The target is the tRNA threonylcarbamoyladenosine biosynthesis protein TsaE from Gammaproteobacteria.

Target sequence: MKIENELEMLQAGAVFAKGLRPGLLIFLIGDLGAGKTTFVRGVLRALGHVGAVKSPTYNIVEPYELDNQLFYHFDLYRVSDAEELEYMGIRDYLRTDTISFVEWPDKGEGILPVADVVINFTINGTKRVLEMVAK

Starting nanobody, numbered sequentially along the chain: QVQLQESGGGLVQSGGSLRLSCAASRNILSFVVMGWYRQAPGNQRELVASIYGRGATDYVDSVKGRFTISRDIAENTVYLQMNSLNPEDTAVYYCKGLTYERGIVDEYWGKGTQVTVSS

The predicted pose of the binder on its target:
Amino acid sequence: MKIENELEMLQAGAVFAKGLRPGLLIFLIGDLGAGKTTFVRGVLRALGHVGAVKSPTYNIVEPYELDNQLFYHFDLYRVSDAEELEYMGIRDYLRTDTISFVEWPDKGEGILPVADVVINFTINGTKRVLEMVAK
Amino acid sequence: QVQLQESGGGLVQSGGSLRLSCAASRNILSFVVMGWYRQAPGNQRELVASIYGRGATDYVDSVKGRFTISRDIAENTVYLQMNSLNPEDTAVYYCKGLTYERGIVDEYWGKGTQVTVSS
Repeated sequence: MKIENELEMLQAGAVFAKGLRPGLLIFLIGDLGAGKTTFVRGVLRALGHVGAVKSPTYNIVEPYELDNQLFYHFDLYRVSDAEELEYMGIRDYLRTDTISFVEWPDKGEGILPVADVVINFTINGTKRVLEMVAK
Repeated sequence: QVQLQESGGGLVQSGGSLRLSCAASRNILSFVVMGWYRQAPGNQRELVASIYGRGATDYVDSVKGRFTISRDIAENTVYLQMNSLNPEDTAVYYCKGLTYERGIVDEYWGKGTQVTVSS
């Protein structure tokens, strides 16, 4: 899927939101500035979220509740040891009744379960390419 | 069969205003998102404004504060109010809609309407 600008990335998130179901774990893989947070913003806006959507780089996790569905947005960029996720209780966030988006999931290797969906973000100049793989 | 038809383009002086309309042949709430694209000569088509099924809107920076996307649900019409136009806004403007039904994403395009801004 070829993404020409930020607004198209938001639209891609909005379309993805239509396929969500409780319990999904979604990994967002790509370099800094590849559009991972913009994609999550598109998902949340499509579901009625009003307000900013920023990557929780320092707080690791940000919760959202929309239409009685609990969402978590993780950013593991600053995690240096995956066992930090164990100590924060990340397994308590990843339940069958929650939906979780994880940026930088490689930082949680060994602790994170297998994702239900992996989205690869590739930078191509001012454009982006998305590749979605269901597991 | 979904059809989108744009209207309201034309020639306008710099600093002027135009309102584009996009009439849809189906309920506009059935679209996940609708948007306006523009294509200037020699350039790729670019998305400039979006409106989602729940009414949220987004804009590219170059049109923020000058363009407003809106809709009339009863008339199945999406609008683009364009104010403070400059020659850089000269383009063919296209309406686009995205649907999602049972895992299938479909996109629909209008034929476009020309907007020409004279200096």

All structures and changes in binding described here are computed predictions rather than measurements.

The first variant is S50Y, which replaces a CDR2 serine that hydrogen-bonds to target Q11. The mutation is predicted to impair binding. The calculation cannot place the variant reliably, so its contacts are unknown, but an aromatic ring may be too bulky for the space beside Q11.

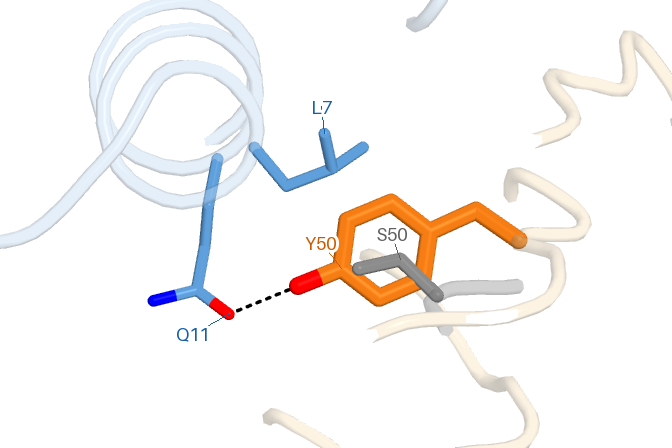
S50Y near target L7 and Q11, with the old side chain in gray, the new one in orange and target residues in blue. Here and below, any dashes link polar atoms that lie close in one sampled model; the text goes by what most predictions agree on, which may be fewer bonds.

D58V changes a CDR2 aspartate that rests against target L7 and L10 and forms a salt bridge with target R45. This is expected to hurt. No dependable model of the complex emerges. Valine could suit the two leucines, but it cannot pair with arginine, which suggests that the charge matters.

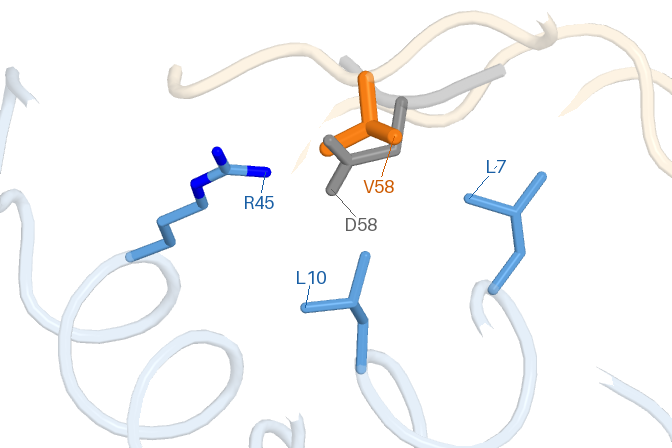
D58V with target L7, L10 and R45.

Y52W enlarges the CDR2 ring that lies on A14, in a target helix. The calculation disfavors it. Where the tryptophan would settle is uncertain, though its double ring may be hard to fit against the helix.

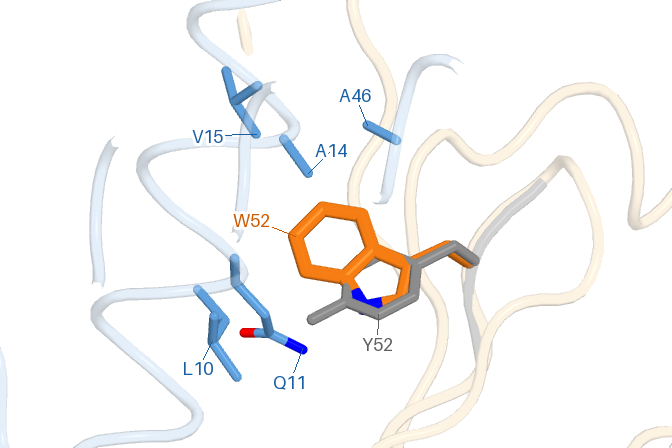
Y52W laid onto the earlier design's pose, with target L10, Q11, A14, V15 and A46.

S50N/D58N/Y100I alters the serine bonded to target Q11, the aspartate paired with target R45, and a CDR3 tyrosine that leans on target K18. Together these are predicted to destabilize the complex. The new contacts cannot be assigned. Losing the charge at position 58 is a plausible cause, but any of the mutations could contribute.

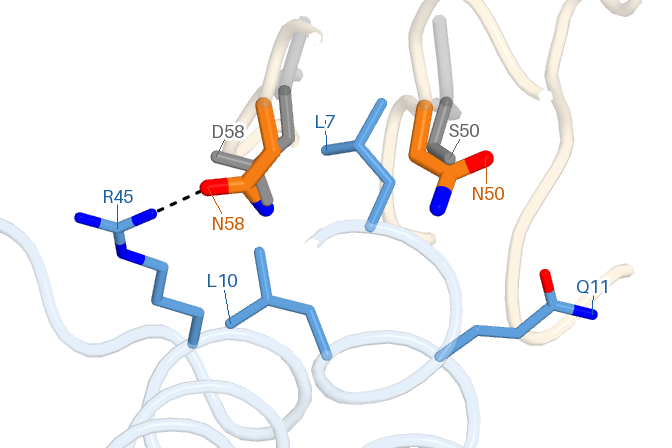
D58N and S50N with target L7, L10, Q11 and R45.

K96D reverses the charge of a CDR3 residue that has no consistent contact with the target. It is expected to hurt, so the starting design remains the current lead. The variant has no reliable pose, and contacts do not explain the result. The lysine may support the nanobody's own structure or charge balance.

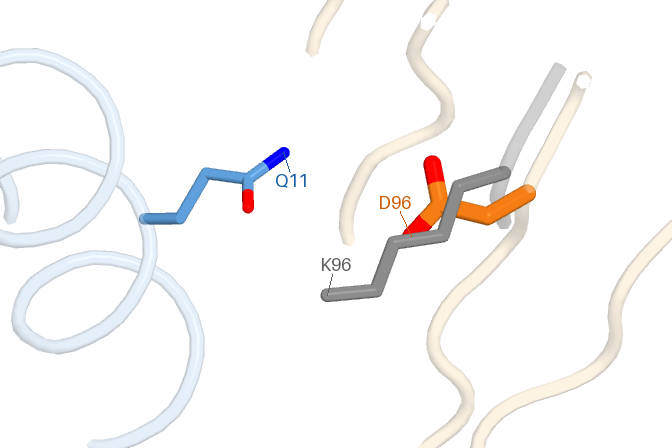
K96D with target Q11.

A56L lengthens a CDR2 side chain that also lacks a steady partner on the target. The mutation is predicted to improve binding, and this variant becomes the current lead. L56 reaches target R45, G48 and V50, where a helix gives way to a loop, and binder Y52 gains a contact with target A46. Leucine probably covers surface that alanine is too short to reach.

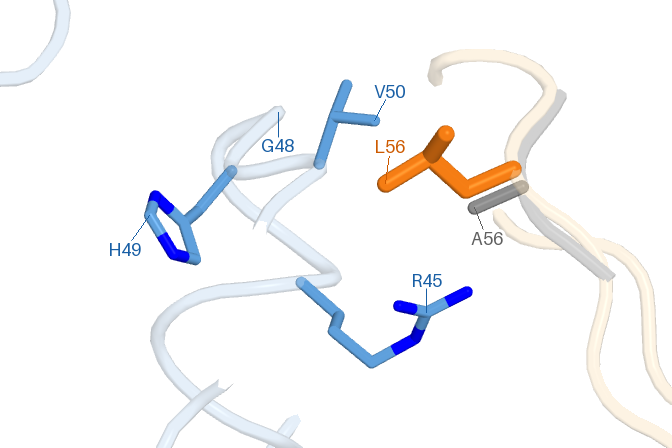
A56L with target R45, G48, H49 and V50.

R54Q/L56S/Y100M replaces that leucine along with two other residues. Binder R54 lies against target L47 and forms a salt bridge with target D67, while binder Y100 now touches target K18 and G19. The calculation strongly disfavors the combination and gives no trustworthy pose. Glutamine lacks the charge for the salt bridge and serine lacks leucine's nonpolar bulk, so several losses may add up.

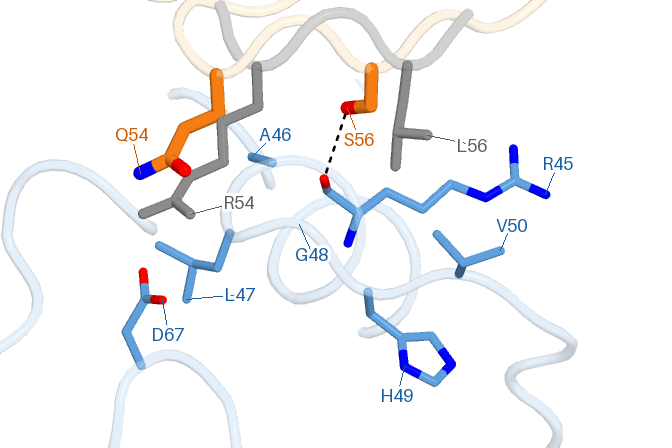
R54Q and L56S with target R45, L47, G48, V50 and D67.

D58R puts a positive charge where the current lead's aspartate touches target L7, L10 and R45 and pairs with that arginine. It is predicted to impair binding severely. The resulting geometry is uncertain, but the likely problem is that attraction to R45 turns into repulsion.

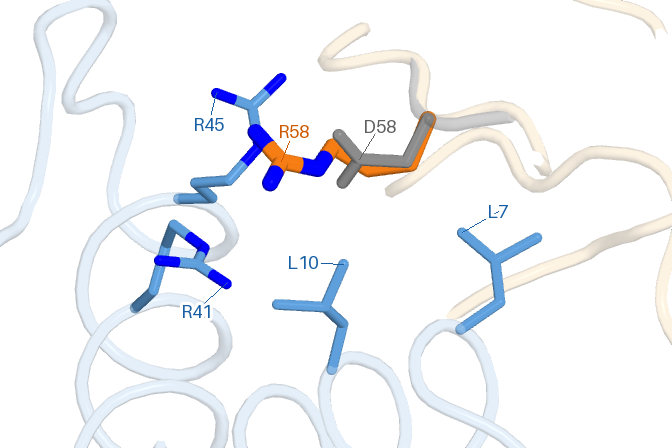
D58R laid onto the earlier design's pose, with target L7, L10, R41 and R45.

D58E keeps the negative charge facing target R45 and adds one methylene group beside target L7 and L10. This is expected to hurt a great deal. Although the glutamate cannot be placed with confidence, the result suggests that charge alone is insufficient. Aspartate's shorter reach may be what positions the carboxylate without crowding the leucines.

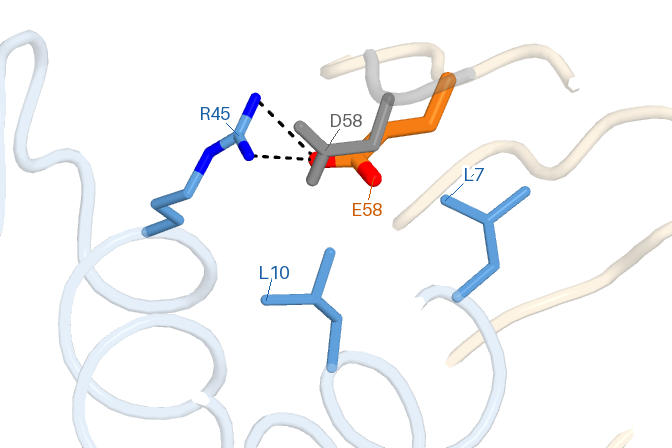
D58E with target L7, L10 and R45.

S50A/L56S/T57D changes the serine bonded to target Q11, the leucine on target R45, G48 and V50, and a threonine whose backbone hydrogen-bonds to that same arginine. The set is predicted to destabilize the complex greatly, and its contacts are unresolved. L56S has now appeared in two strongly disfavored variants, which fits a need for leucine there, but neither isolates it.

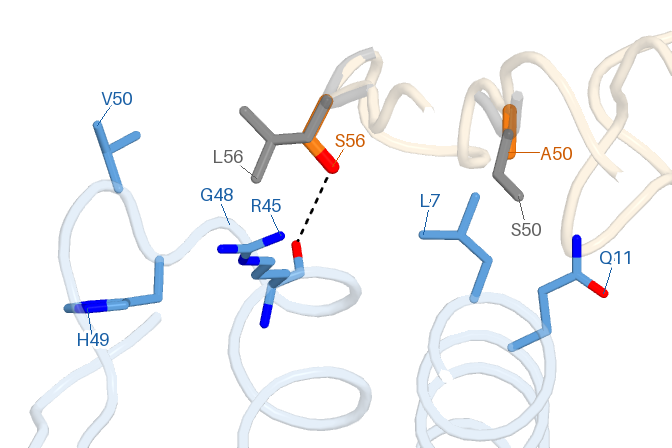
L56S and S50A with target L7, Q11, R45, G48, H49 and V50.

R54K/D58F/Y59W alters the binder's salt-bridge partners for target D67 and R45, plus a tyrosine that only grazes target L7. The variant is strongly disfavored by the calculation, which finds no convincing arrangement for it. D58F is a reasonable suspect, since each single replacement of that aspartate is also disfavored.

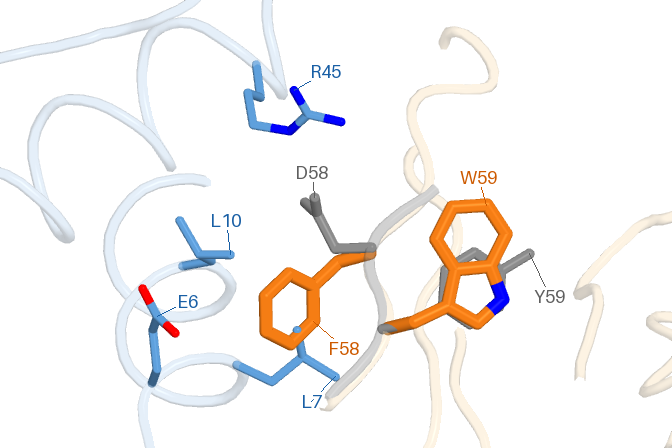
D58F and Y59W laid onto the earlier design's pose, with target E6, L7, L10 and R45.

In S50Q/R54Y/L98S, the outgoing serine bonds to target Q11, the arginine meets target L47 and D67, and the CDR3 leucine brushes target Q11 and V15. These mutations are predicted to impair binding sharply. There is no reliable structure to inspect. Tyrosine cannot supply a positive charge for D67, which may account for part of the loss.

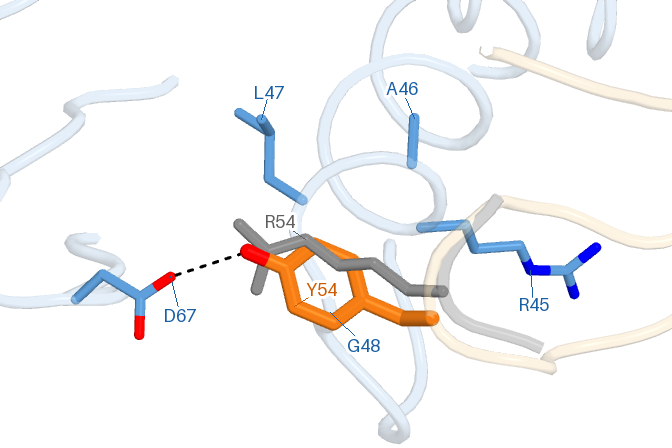
R54Y with target R45, A46, L47, G48 and D67.

R54K on its own exchanges one positive side chain for another beside target L47 and D67. It is predicted to stabilize the complex greatly and joins A56L in the current lead. Lysine keeps both the packing and the salt bridge, so the contacts do not explain the gain, though its slimmer tip may fit more easily. The result also points to D58F, Y59W or both as the trouble in R54K/D58F/Y59W. A useful mutation can be hidden by its companions.

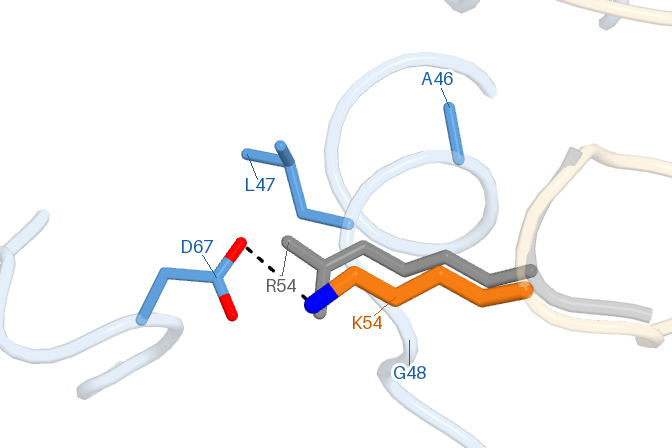
R54K with target A46, L47, G48 and D67.

L98V shortens the CDR3 leucine that lightly touches target Q11 and V15. Predicted binding is essentially unchanged, and the mutation is not kept. Valine retains a glancing contact with V15, so there is probably little packing to lose here.

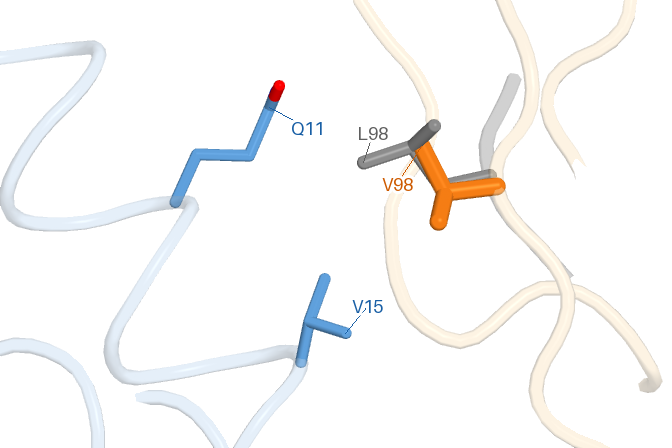
L98V with target Q11 and V15.

G53N adds a side chain to a CDR2 glycine that makes no lasting contact with the target. It is expected to help and is carried forward. The asparagine makes no such contact either, leaving the gain unexplained at the interface. One possibility is that it restricts the loop's flexibility and steadies the neighboring binder residues Y52 and K54.

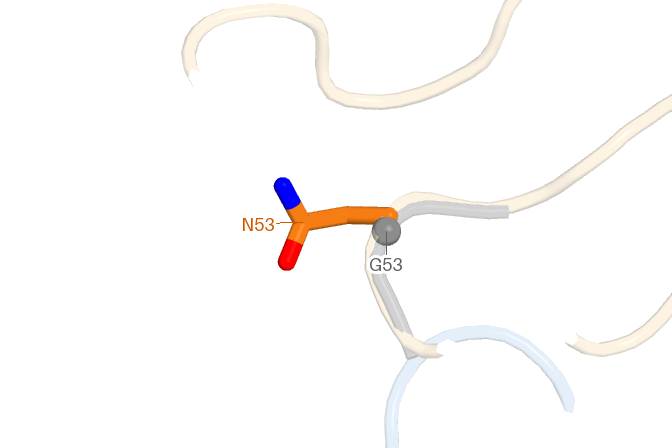
G53N, with no target residue close enough to be drawn.

L98V is now tried with N53 present, in a lead where the leucine sits against target V15. The calculation is about neutral, and L98 stays. Valine skims target Q11 and V15. Elsewhere, binder L47 and S50 lose their contacts with target Q11, and binder L56 loses target V50. Individual contacts can evidently disappear from a model with little effect on predicted binding.

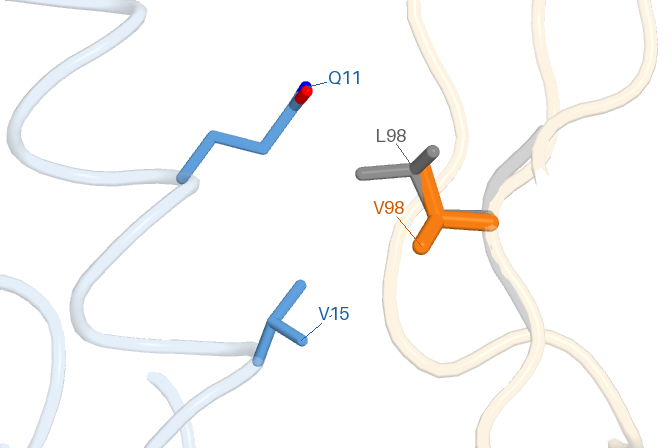
L98V in the design carrying N53, with target Q11 and V15.

L56D substitutes an acid for the leucine covering target R45, G48 and V50. This is predicted to impair binding, so the leucine is retained. D56 does form a salt bridge with target R45, and binder Y52 gains packing on target Q11 and a hydrogen bond to its backbone. However, the leucine's packing disappears, as do the salt bridge from binder K54 to target D67, the backbone bond from binder T57 to target R45, and the contact of binder D58 with target L10. The new charge pair apparently cannot repay these losses, perhaps because R45 already has a partner in D58.

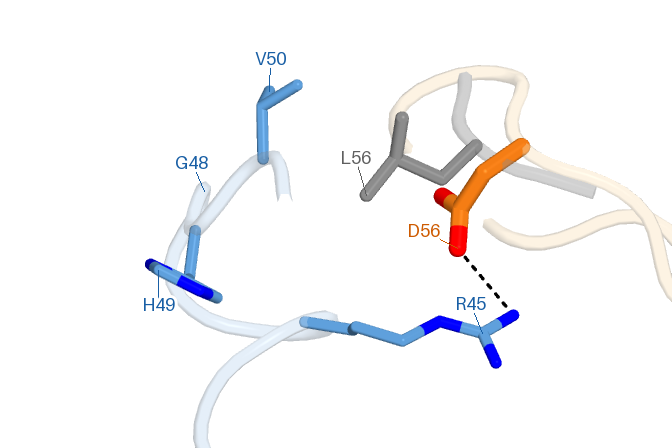
L56D with target R45, G48, H49 and V50.

S50L/Y52F/Y59D replaces the serine bonded to target Q11, the tyrosine on target A14 and A46, and the tyrosine at the edge of target L7. The combination is favored by the calculation and becomes the current lead. L50 packs against target Q11 in place of the hydrogen bond, F52 keeps the ring's contacts and adds target R45, and D59 still only grazes target L7. Binder L98 now rests on target Q11, while binder L47 loses that contact and binder D58 loses target L7. Better nonpolar packing at positions 50 and 52 may explain the gain, but no mutation can be credited alone.

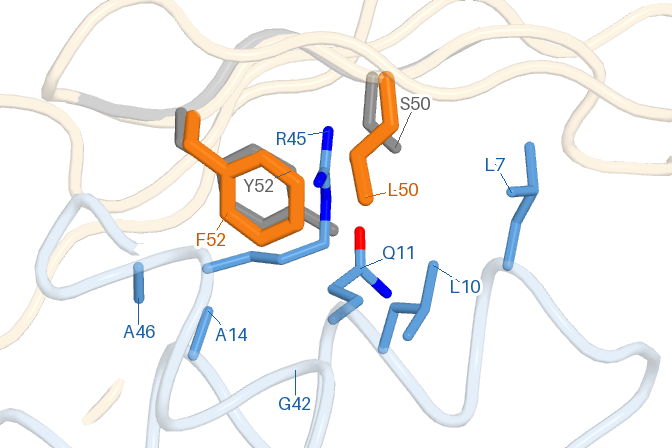
Y52F and S50L with target L7, L10, Q11, A14, G42, R45 and A46.

The best design overall is S50L/Y52F/G53N/R54K/A56L/Y59D, with every mutation in CDR2. It is predicted to bind far better than the starting nanobody, and its interface is modelled with confidence.

Final sequence: QVQLQESGGGLVQSGGSLRLSCAASRNILSFVVMGWYRQAPGNQRELVALIFNKGLTDDVDSVKGRFTISRDIAENTVYLQMNSLNPEDTAVYYCKGLTYERGIVDEYWGKGTQVTVSS

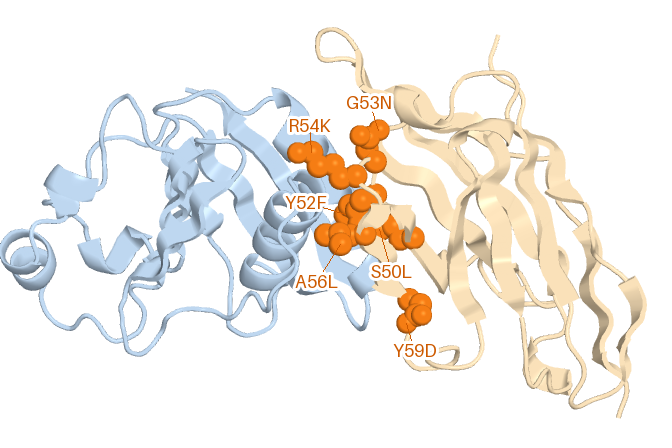
The whole final complex, with the target in pale blue, the binder in pale orange and the side chains that differ from the start as orange spheres.

Against this target, the predictions favor a binder whose CDR2 surrounds target R45. Binder D58 supplies the salt bridge, the backbone of T57 adds a hydrogen bond, and F52 and L56 provide nonpolar packing. Binder position 54 makes another salt bridge, to target D67, with lysine strongly preferred over arginine. Next to it, asparagine is favored over glycine at position 53 despite having no steady target contact.

Along the target helix running from L7 to K18, the favored surface is largely nonpolar, made of binder V32, V33, L47, L50, F52, V60, L98, Y100 and V105. Framework residues Y37 and Q44 add hydrogen bonds to target E8 and K127, although no variant tests them. Position 50 can do without its hydrogen bond, at least as leucine alongside F52 and D59, and position 98 accepts leucine or valine.

The predictions argue against tyrosine at binder position 50, tryptophan at 52, and aspartate at 56 or 96. Most consistently, they favor keeping aspartate at 58, where even the closely related glutamate is expected to hurt greatly.